# Substitutions in a two-helix minibinder against shikimate kinase

## Target, site and starting design

The target was a shikimate kinase from Cytophagia, an enzyme that phosphorylates shikimate on the route to the aromatic amino acids. The binder was a minibinder of 64 residues. Every structure and every effect described here was computed, by comparing the interfaces that a structure prediction model proposed, and none was measured. Whether any of these designs binds in reality is unknown.

Target sequence: MKNIYLIGMPSSGKSTLGKELAKNLGFSFTDMDKLIETREQKTISEIFSTQGEAHFRELERKTLHGFQPDQSMVIATGGGVPCFFDNMDYMKKHGISVFLNVELNDLAKRLYKAQGNNRPLLDKSQSEEAVIATIKKTFEERLPFYKQADIQVDGEISVNQLLWLIESYVPVQ

Starting design: QKQKKKRSKKELELYYEFMMEAAKFMEEFKKNDDGDDDDDDDARAELIEILLAEAFKLYEKAQQ

The predicted pose of the binder on its target:
């Protein structure tokens, strides 16, 4: 059965919904960022700091193109994956790509909320505003790539609704 | 003199440091999180990637 590639910004539900989707389909689930970190024995931060962005994007490309077609996999991709090389074309040609389009306004707030009362060094309002602005700018830059997905989901949905969308999908010729 | 555009260099360097500190803070917070919220863990990793990519763009721009 065709692989399913989940794309979207952070906190779009790619891992959580992806795991549920895989369970309901009898598919395996893989998170690309975690796979890269495991194979490299480094966090993404360490890869960027020691080897740079271009190297990380090359790791993403090699990892994505290493998934053989028709392996009954649900793959949560990193948010930048669709935006580099021929990665979006690869996902569309060899599987079903699904864009999880969720509201970004709460993303940074949810992450800062989860911190609790930790270090105040990053509690300044300028820090939060800069992070939110960077996330919004990144989304605007990525959106033209995300919109190329085979299926677009706006807002929160259940796994059963997503299953129906995938099972009902008819490729455009 | 290759740095004739340096009048915004201090601002670019400040935002570079700001993005790098935010990314490091989120990495350290991720390691200390004992919850089972997979969505937050995935979001932190991707946010770190976004902040680092922006930091490196700011750094390169400051060198122009």
């Amino acid at each position: 059965m065709k692989n399913i590639y989940l794309i979207g910004m952070p906190s779009s539900g790619k891992s959580t919904l992806g795991k549920e989707l895989a369970k309901n389909l009898g598919f395996s689930f893989t998170d690309m960022d975690k796979l890269i970190e495991t194979r490299e024995q480094k966090t993404i931060s360490e890869i960027f700091s020691t080897q740079g962005e271009a190297h990380f994007r090359e790791l993403e490309r090699k990892t994505l193109h290493g998934f053989q077609p028709d392996q009954s996999m649900v793959i949560a991709t990193g948010g930048g994956v669709p935006c580099f090389f021929d990665n979006m074309d690869y996902m569309k040609k060899h599987g079903i790509s699904v864009f999880l389009n969720v509201e970004l306004n709460d993303l940074a707030k949810r992450l800062y909320k989860a911190q609790g009362n930790n270090r105040p060094l990053l509690d300044k309002s300028q820090s939060e505003e800069a992070v939110i602005a960077t996330i919004k700018k990144t989304f605007e830059e990525r959106l033209p790539f995300y919109k190329q997905a085979d299926i677009q989901v706006d807002g929160e949905i259940s796994v059963n609704q997503l299953l129906w969308l995938i099972e009902s999908y008819v490729p455009v010729q | 003199q290759k740095q004739k555009k340096k009048r915004s260099k201090k601002e670019l360097e400040l935002y570079y440091e700001f993005m790098m500190e935010a990314a490091k803070f989120m990495e350290e917070f991720k390691k200390n999180d004992d919850g089972d919220d997979d969505d937050d863990d995935d979001a932190r990793a991707e946010l770190i990637e976004i902040l680092l990519a922006e930091a490196f763009k700011l750094y390169e721009k400051a060198q122009q």

The site on the target combined a glycine-rich loop and the start of the helix after it (G8 to K19), an acidic stretch (D31, D33, E37) interrupted by K34, a helical patch around S45, F48 and R57, and a largely apolar surface running from R110 to R142. In the modelled complex, helix 1 of the binder lay along part of that last surface, with F18, M19, F25 and F29 against it. Helix 2 carried D42, A43 and E46 to the glycine-rich loop and the acids, L47, I50 and L51 to apolar side chains, and E49 and E54 to target R57, R142 and K137.

In what follows, each mutant is compared with the reference, meaning the best design up to that point.

## 1. E21R, F25T and L52Q

Following E21R, F25T and L52Q, the target was predicted to be bound worse than by the reference. In the reference, F25 on helix 1 rested against target Q115, R119 and L122, and L52 on helix 2 against S45 and F48; E21 had no steady partner. The mutant's contacts could not be placed with confidence. F25T and L52Q both gave up apolar surface, which may have contributed, but the three substitutions were not separated. The starting design remained the reference.

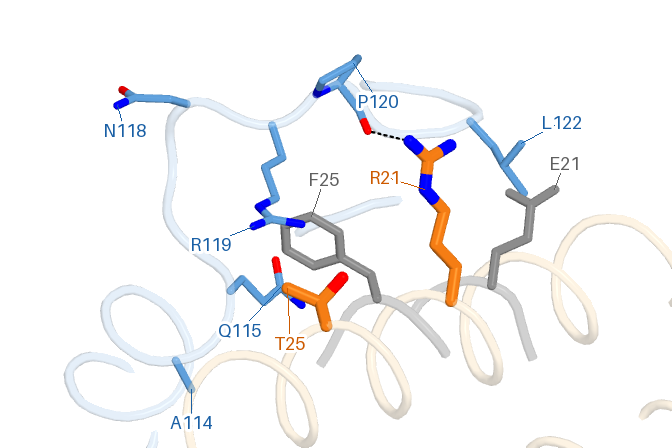
Close-up of F25T and E21R near target Q115, R119 and L122, with the old side chains in gray, the new ones in orange and the target's residues in blue. Only one of the repeated predictions is pictured each time, with dashes for its possible hydrogen bonds; the text goes by what most predictions agree on, which may be fewer bonds.

## 2. F25L

It was F25L that was evaluated, and the resulting mutant was computed to be about as tight a binder of the target as the reference. L25 kept only the contact with target L122, and the binder shifted in its modelled pose. E17 now touched S127, and E21 hydrogen-bonded to S125 and S127, while F18 lost S127, M19 lost A130 and F29 lost A114. Leucine is still apolar, which probably helped it to stand in for phenylalanine here. With no gain predicted, the reference was unchanged.

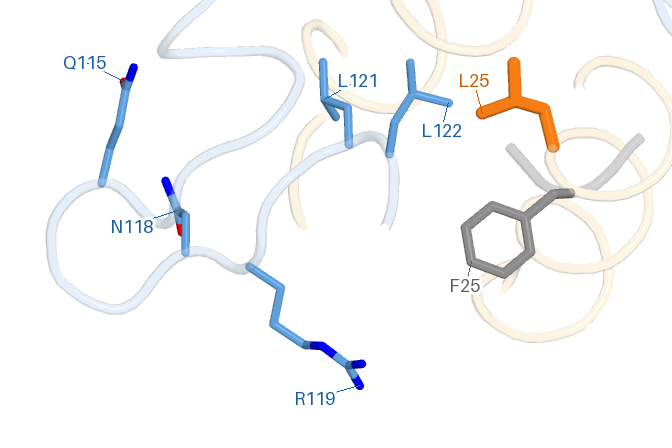
Close-up of F25L near target Q115, R119 and L122.

## 3. I48F

Binding of this mutant to the target, given I48F, was predicted to drop. I48 sat on the target-facing side of helix 2, against S45. No reliable placement was obtained for F48 of the binder. The likeliest reading is one of size: a phenyl ring is bulkier than the isoleucine side chain and may not have fitted the space beside S45. The starting design was kept as the reference.

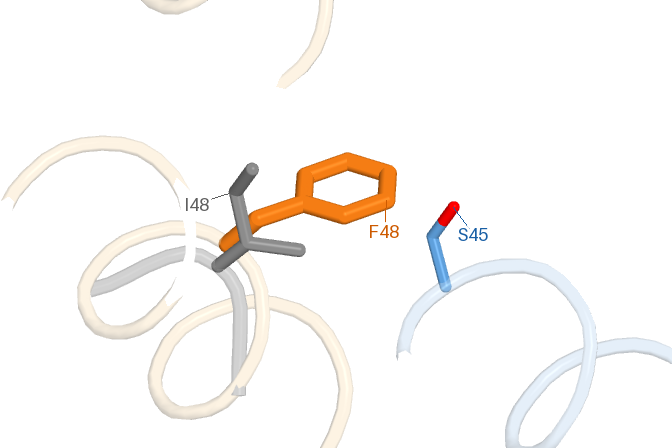
Close-up of I48F beside target S45.

## 4. D42S and K57R

Following D42S and K57R, the target was predicted to be bound better than by the reference. D42, near the start of helix 2, had hydrogen-bonded to target S15 and paired with K34, but it also lay close to D31, which carries the same charge. S42 gave up the salt bridge and hydrogen-bonded to both S15 and D31. Further along the helix, K57 had paired with target E141, whereas R57 made no steady contact. Relief of the repulsion at D31 is a plausible cause, although the two substitutions were not tested apart. This mutant became the reference.

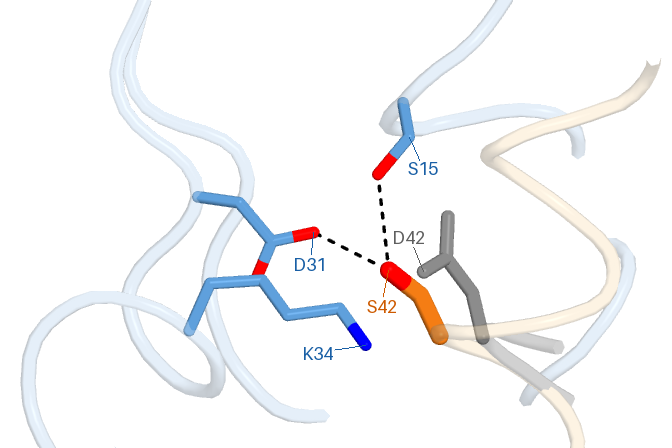
Close-up of D42S near target S15, D31 and K34.

## 5. F18M, A53I and E54K

It was the combination of F18M, A53I and E54K that was evaluated, and the resulting mutant was computed to be a far looser binder of the target than the reference. F18 had covered target L122, Q126 and S127, A53 had made slight contact with F48 and E53, and E54 had touched T134 and paired with K137. None of the new side chains could be placed reliably. E54K would set a positive charge near the positive K137, a likely handicap, but the share of each substitution is unknown. The reference stood.

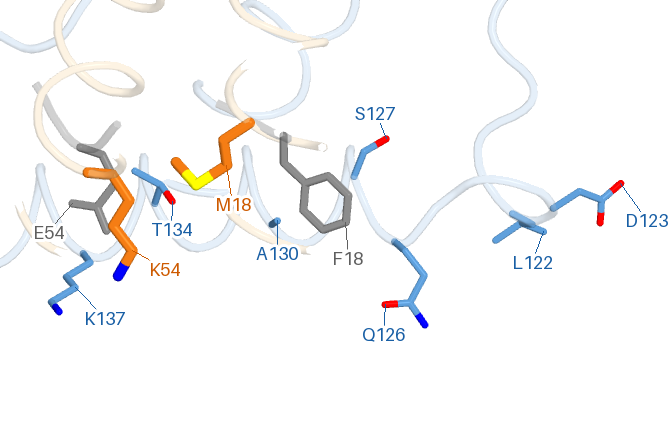
Close-up of F18M and E54K near target L122, Q126, S127, T134 and K137.

## 6. M26H and A53T

Binding of this mutant to the target, given M26H and A53T, was predicted to drop. M26 on helix 1 had rested against target L111; H26 made only a slight contact with A114. On helix 2, T53 gained a hydrogen bond to target R57. Elsewhere, F18 lost Q126, A43 lost P10, and the D39 side chain lost its hydrogen bond to the backbone of S15. Exchanging an apolar side chain for a more polar one beside L111 may have cost more than the new hydrogen bond returned. The D42S/K57R design stayed in place.

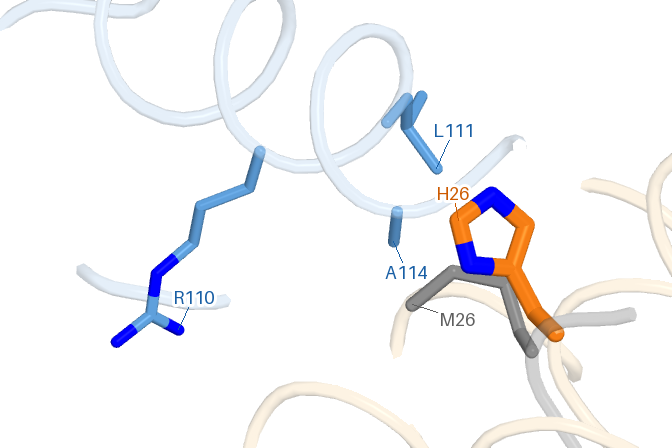
Close-up of M26H near target R110, L111 and A114.

## 7. D39Q

Following D39Q, the target was predicted to be bound worse than by the reference. D39, at the start of helix 2, had touched target S15 and T16, and its side chain had hydrogen-bonded to the backbone of S15. Q39 kept T16, now with a hydrogen bond, but lost S15. F18 also lost Q126, A43 lost P10, and E46 lost its hydrogen bond to the backbone of G79. Since this was a single substitution, the effect belongs to it; the short, charged aspartate seems to have suited this spot better than the longer, neutral glutamine. The reference was retained.

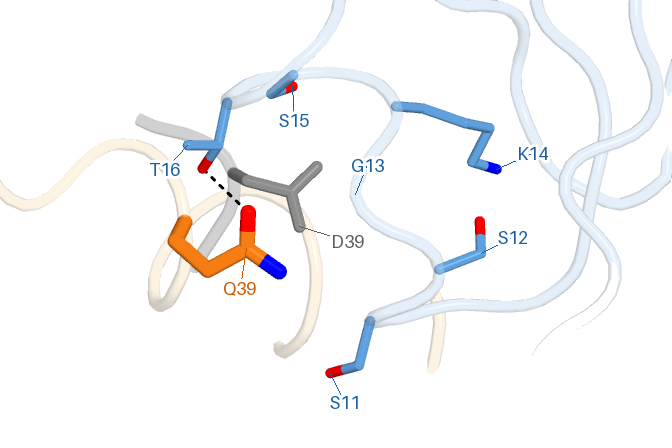
Close-up of D39Q near target G13, K14, S15 and T16.

## 8. L14V and E21S

It was L14V with E21S that was evaluated, and the resulting mutant was computed to be a looser binder of the target than the reference. Both positions lie on helix 1 and touched the target only lightly: L14 at Q126, E21 at L121 and L122. V14 moved to a slight contact with L122, and S21 kept L121 alone. More distant contacts also went, between F18 and Q126, M19 and V131, and I50 and R142. The small local changes do not by themselves explain the drop. The reference did not change.

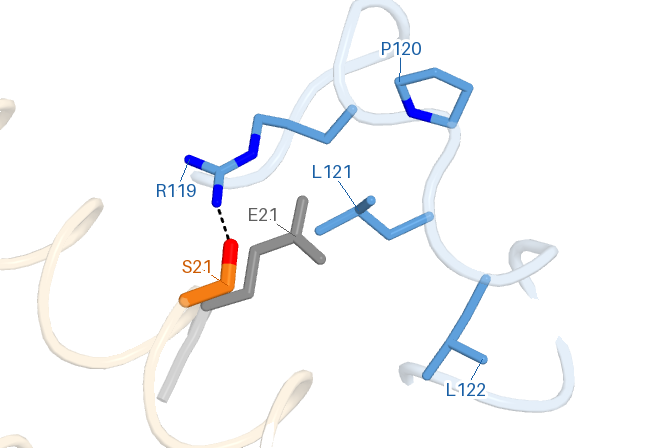
Close-up of E21S near target R119, L121 and L122.

## 9. A53W and R57W

Binding of this mutant to the target, given A53W and R57W, was predicted to drop by a large margin. A53 had lain close to target F48 and E53 with only slight contact, and the binder's R57 had no steady partner. Neither tryptophan could be placed with any certainty. Tryptophan is far larger than alanine, so crowding at position 53 is a reasonable suspicion, though R57W was never tested alone. The D42S/K57R design was still the reference.

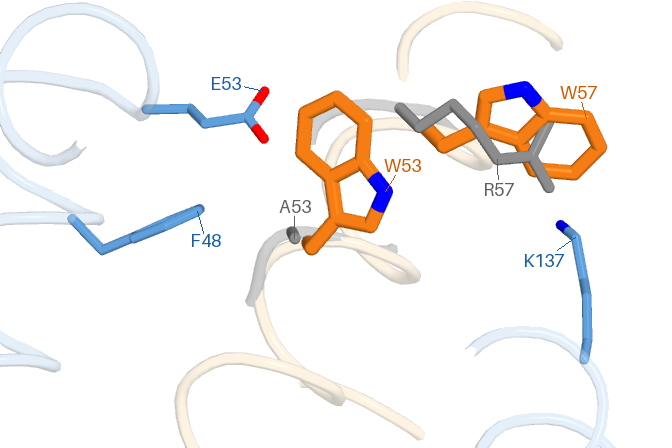
Close-up of A53W and R57W near target F48, E53 and K137.

## 10. A43D, E46Q and F56E

Following A43D, E46Q and F56E, the target was predicted to be bound better than by the reference. D43 kept the contacts of A43 with target P10 and S11 and added a side-chain hydrogen bond to the backbone of S11. E46 had paired with K14 but sat close to the like-charged D33; Q46 hydrogen-bonded to both and kept its hydrogen bond to the backbone of G79. F56 had only grazed F48, whereas E56 hydrogen-bonded to the backbone of E53, despite lying near that residue's negative charge. Removing the repulsion between E46 and D33 may have helped, but the gain cannot be divided among the three. This mutant became the reference.

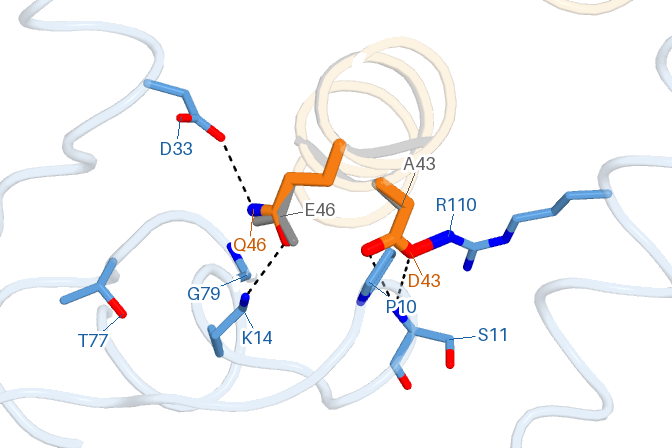
Close-up of E46Q and A43D near target P10, S11, K14, D33 and G79.

## 11. F25E, S42K and Q46H

It was the trio F25E, S42K and Q46H that was evaluated, and the resulting mutant was computed to be a far looser binder of the target than the reference. F25 had made a slight contact with target Q115, S42 had hydrogen-bonded to D31, and Q46 had joined K14, D33 and the backbone of G79 while touching P10 and G78. The new contacts could not be trusted. Histidine differs from glutamine in shape and may not have been able to keep all the partners of Q46, but the other two substitutions could equally be responsible. The reference was not replaced.

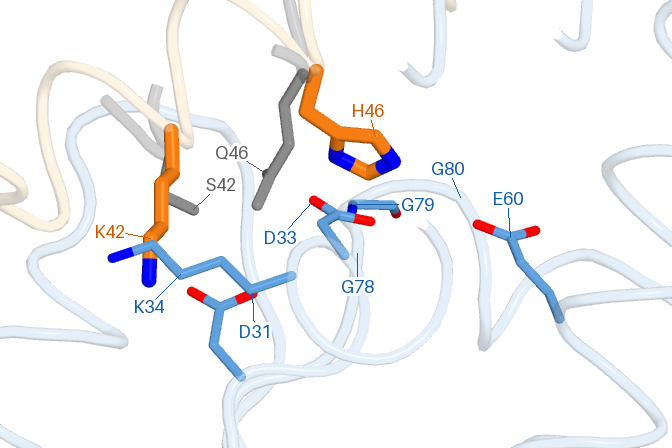
Close-up of Q46H and S42K near target D31, D33, K34 and G79, with the mutant laid onto the pose of the earlier design.

## 12. S42A and L51E

Binding of this mutant to the target, given S42A and L51E, was predicted to drop sharply. S42 had held a hydrogen bond to target D31, which the alanine side chain cannot make. L51, in the middle of helix 2, had rested against V131. The modelled pose was too uncertain to show what replaced either contact. A charged glutamate facing an apolar valine is a probable source of trouble, but the pair was not split. The A43D/E46Q/F56E design remained the reference.

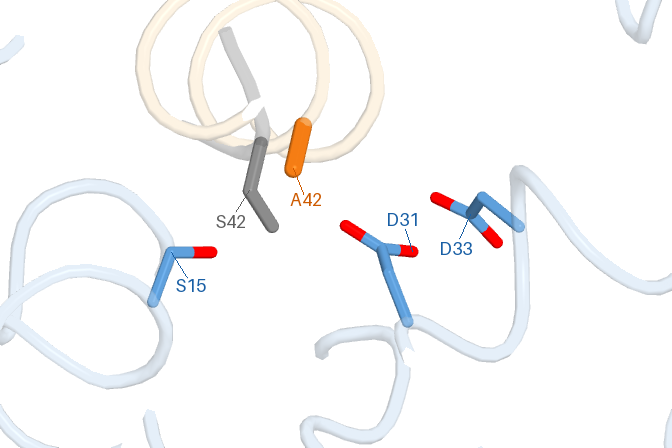
Close-up of S42A near target S15, D31 and D33.

## 13. L52F and E56K

Following L52F and E56K, the target was predicted to be bound far worse than by the reference. F52 still rested against target S45 and F48, as L52 had. K56 made only a slight contact with E53, without the hydrogen bond of E56. F18 gained L122 and V131 but lost Q126, M19 lost T134, and D38 gained K34. These contacts do not account for so large a drop, particularly as lysine and E53 carry opposite charges. The reference was kept.

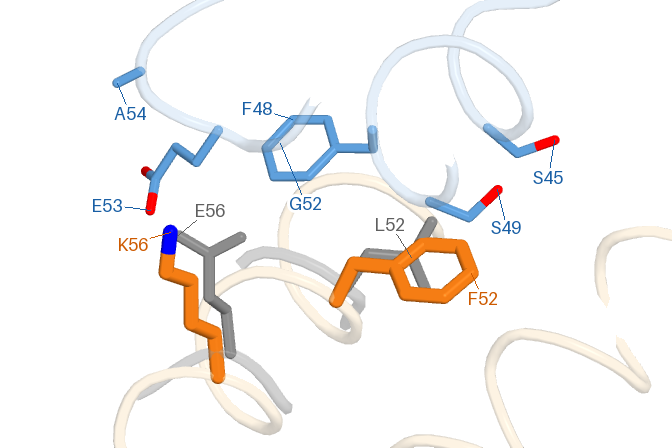
Close-up of L52F and E56K near target S45, F48 and E53.

## 14. E21D and E27Y

It was E21D together with E27Y that was evaluated, and the resulting mutant was computed to be a far looser binder of the target than the reference. E21 had no steady contact to lose. E27, on helix 1, had hydrogen-bonded to target S45, and the model gave no dependable position for Y27. Tyrosine is bulkier than glutamate and uncharged, so it may have fitted poorly next to S45, although E21D cannot be excluded. The reference carried over unchanged.

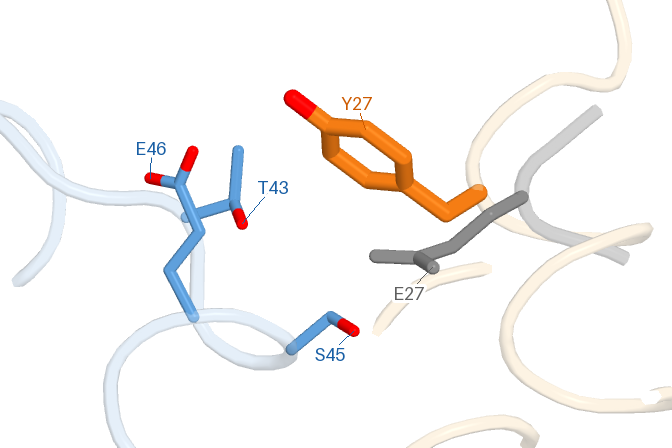
Close-up of E27Y near target T43, S45 and E46.

## 15. D43H and E49A

Binding of this mutant to the target, given D43H and E49A, was predicted to drop by a wide margin. The D43 side chain had hydrogen-bonded to the backbone of target S11 and touched P10. E49 had formed salt bridges with target R57 and R142 and rested against F48, with E60 as a like-charged neighbour. No trustworthy contacts were found for H43 or A49. Alanine cannot pair with the two arginines, which is a likely part of the loss; the part played by D43H is unresolved. The reference was unaltered.

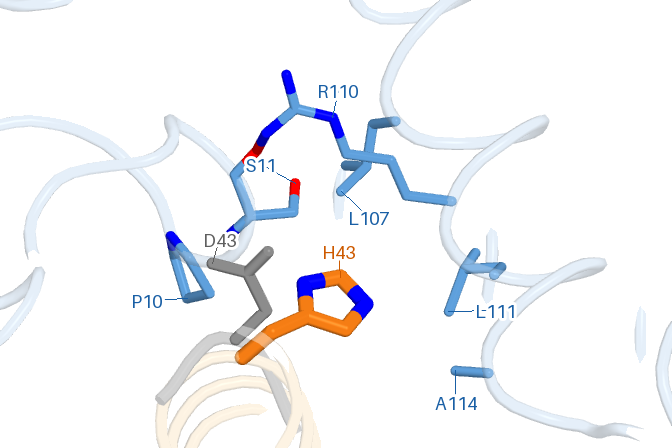
Close-up of D43H near target P10, S11 and R110.

## 16. E21V and A22V

Following E21V and A22V, the target was predicted to be bound far worse than by the reference. V21 gained contacts with target S127 and V131, while V22 only grazed V131, as A22 had. The binder shifted: F25 reached L111, E28 reached A114 and F29 reached R110, but F18 lost Q126 and S127, and M19 lost A130. The added apolar contacts evidently did not compensate, and the list of contacts does not show why the penalty was so large. The A43D/E46Q/F56E design was again kept.

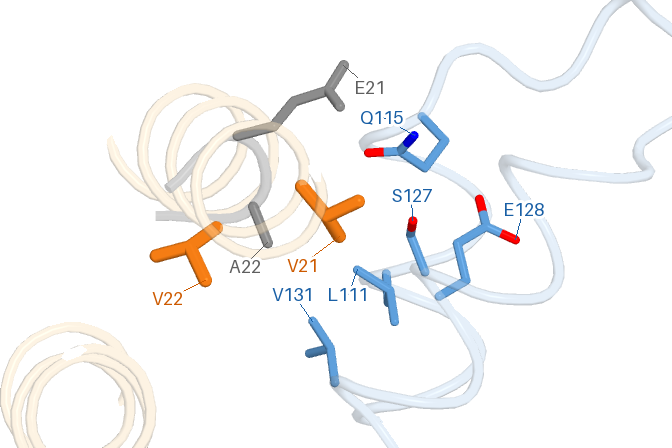
Close-up of E21V and A22V near target S127 and V131, with the old binder laid onto the new pose.

## 17. D41W

It was D41W that was evaluated, and the resulting mutant was computed to be a tighter binder of the target than the reference. D41, in the first turns of helix 2, had no steady contact. W41 lay against target D33, K34 and E37, while Q46 lost its hydrogen bond to D33. The large aromatic side chain probably paid for that loss by covering surface that had been left open. As the only substitution made, D41W accounts for the predicted gain, and this mutant became the reference.

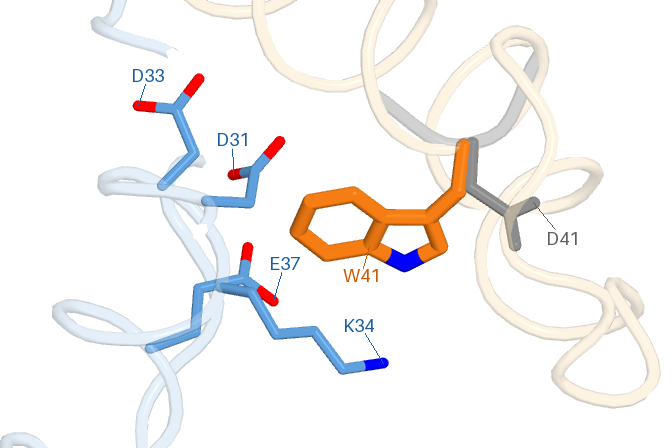
Close-up of D41W near target D31, D33, K34 and E37.

## 18. K24Y, M26H and D39Q

Binding of this mutant to the target, given K24Y, M26H and D39Q, was predicted to drop heavily. Y24 gained target Q115 and R119, where K24 had no steady contact. H26 exchanged L111 for T43. Q39 kept G13 and T16, and its side chain hydrogen-bonded to the backbone of K14, S15 and T16. F18 gained V131 and F25 gained Y112, but Y15 lost A130, and F18 lost Q126 and S127. Losing the apolar contact at L111 may have mattered, yet the contacts as a whole do not explain the size of the drop. The D41W mutant remained the reference.

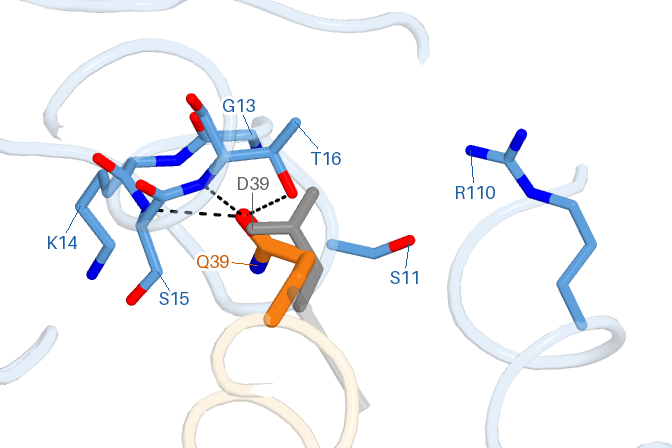
Close-up of D39Q near target G13, K14, S15 and T16.

## The final design

The best design overall was therefore the D41W mutant, which also carried D42S, A43D, E46Q, F56E and K57R. It was predicted to bind far better than the starting design, with a confidently modelled interface.

Final design: QKQKKKRSKKELELYYEFMMEAAKFMEEFKKNDDGDDDDDWSDRAQLIEILLAEAERLYEKAQQ

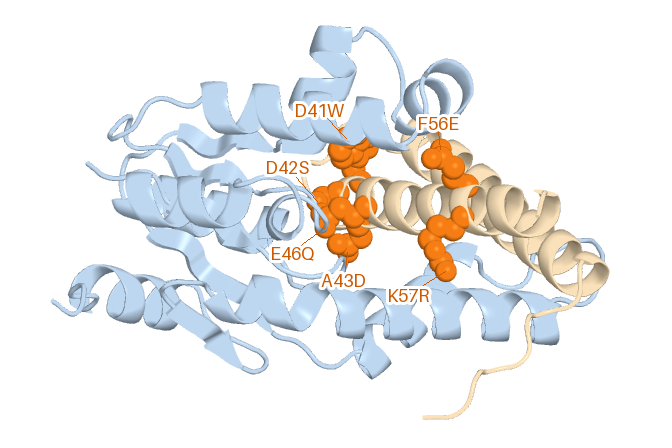
The whole final complex, with the target in pale blue, the binder in pale orange and the side chains that differ from the start as orange spheres.

## What this target wants from a binder

The predictions favored a helix 2 whose first turns were matched residue by residue to the glycine-rich loop and the neighbouring acids. Position 41 favored a large aromatic side chain over target D33, K34 and E37, a result isolated by D41W. Position 39 favored aspartate beside S15 and T16; glutamine was worse alone and again in company. At 42 and 46, next to D31 and D33, the improved designs carried neutral, hydrogen-bonding serine and glutamine in place of acids. Aspartate at 43 suited the backbone of S11. The evidence at 42, 43 and 46 came from combined substitutions and is correspondingly less certain.

Further along helix 2, the predictions favored apolar side chains of moderate size. I48 was better than phenylalanine in a direct test. L51 against V131, and L52 against S45 and F48, were never improved upon, though their replacements were always tested in company. Alanine at 53 fared better than isoleucine, threonine or tryptophan, with the same reservation. Glutamates at 49 and 54 matched target R57, R142 and K137, and mutants that lost either charge did worse.

On helix 1, the predictions favored an apolar face: F18 and M19 near Q126 to T134, M26 on L111, and an apolar side chain at 25, where leucine served about as well as phenylalanine. Glutamate at 27 suited S45. No replacement of E21 appeared in an improved design, although its few contacts give no clear reason.

The features to avoid, on these predictions, were acids at 42 and 46 facing D31 and D33, polar or charged replacements on the apolar faces, and added bulk at 48 and probably 53. New contacts alone were a poor guide, since several mutants gained them and were still predicted to bind less well.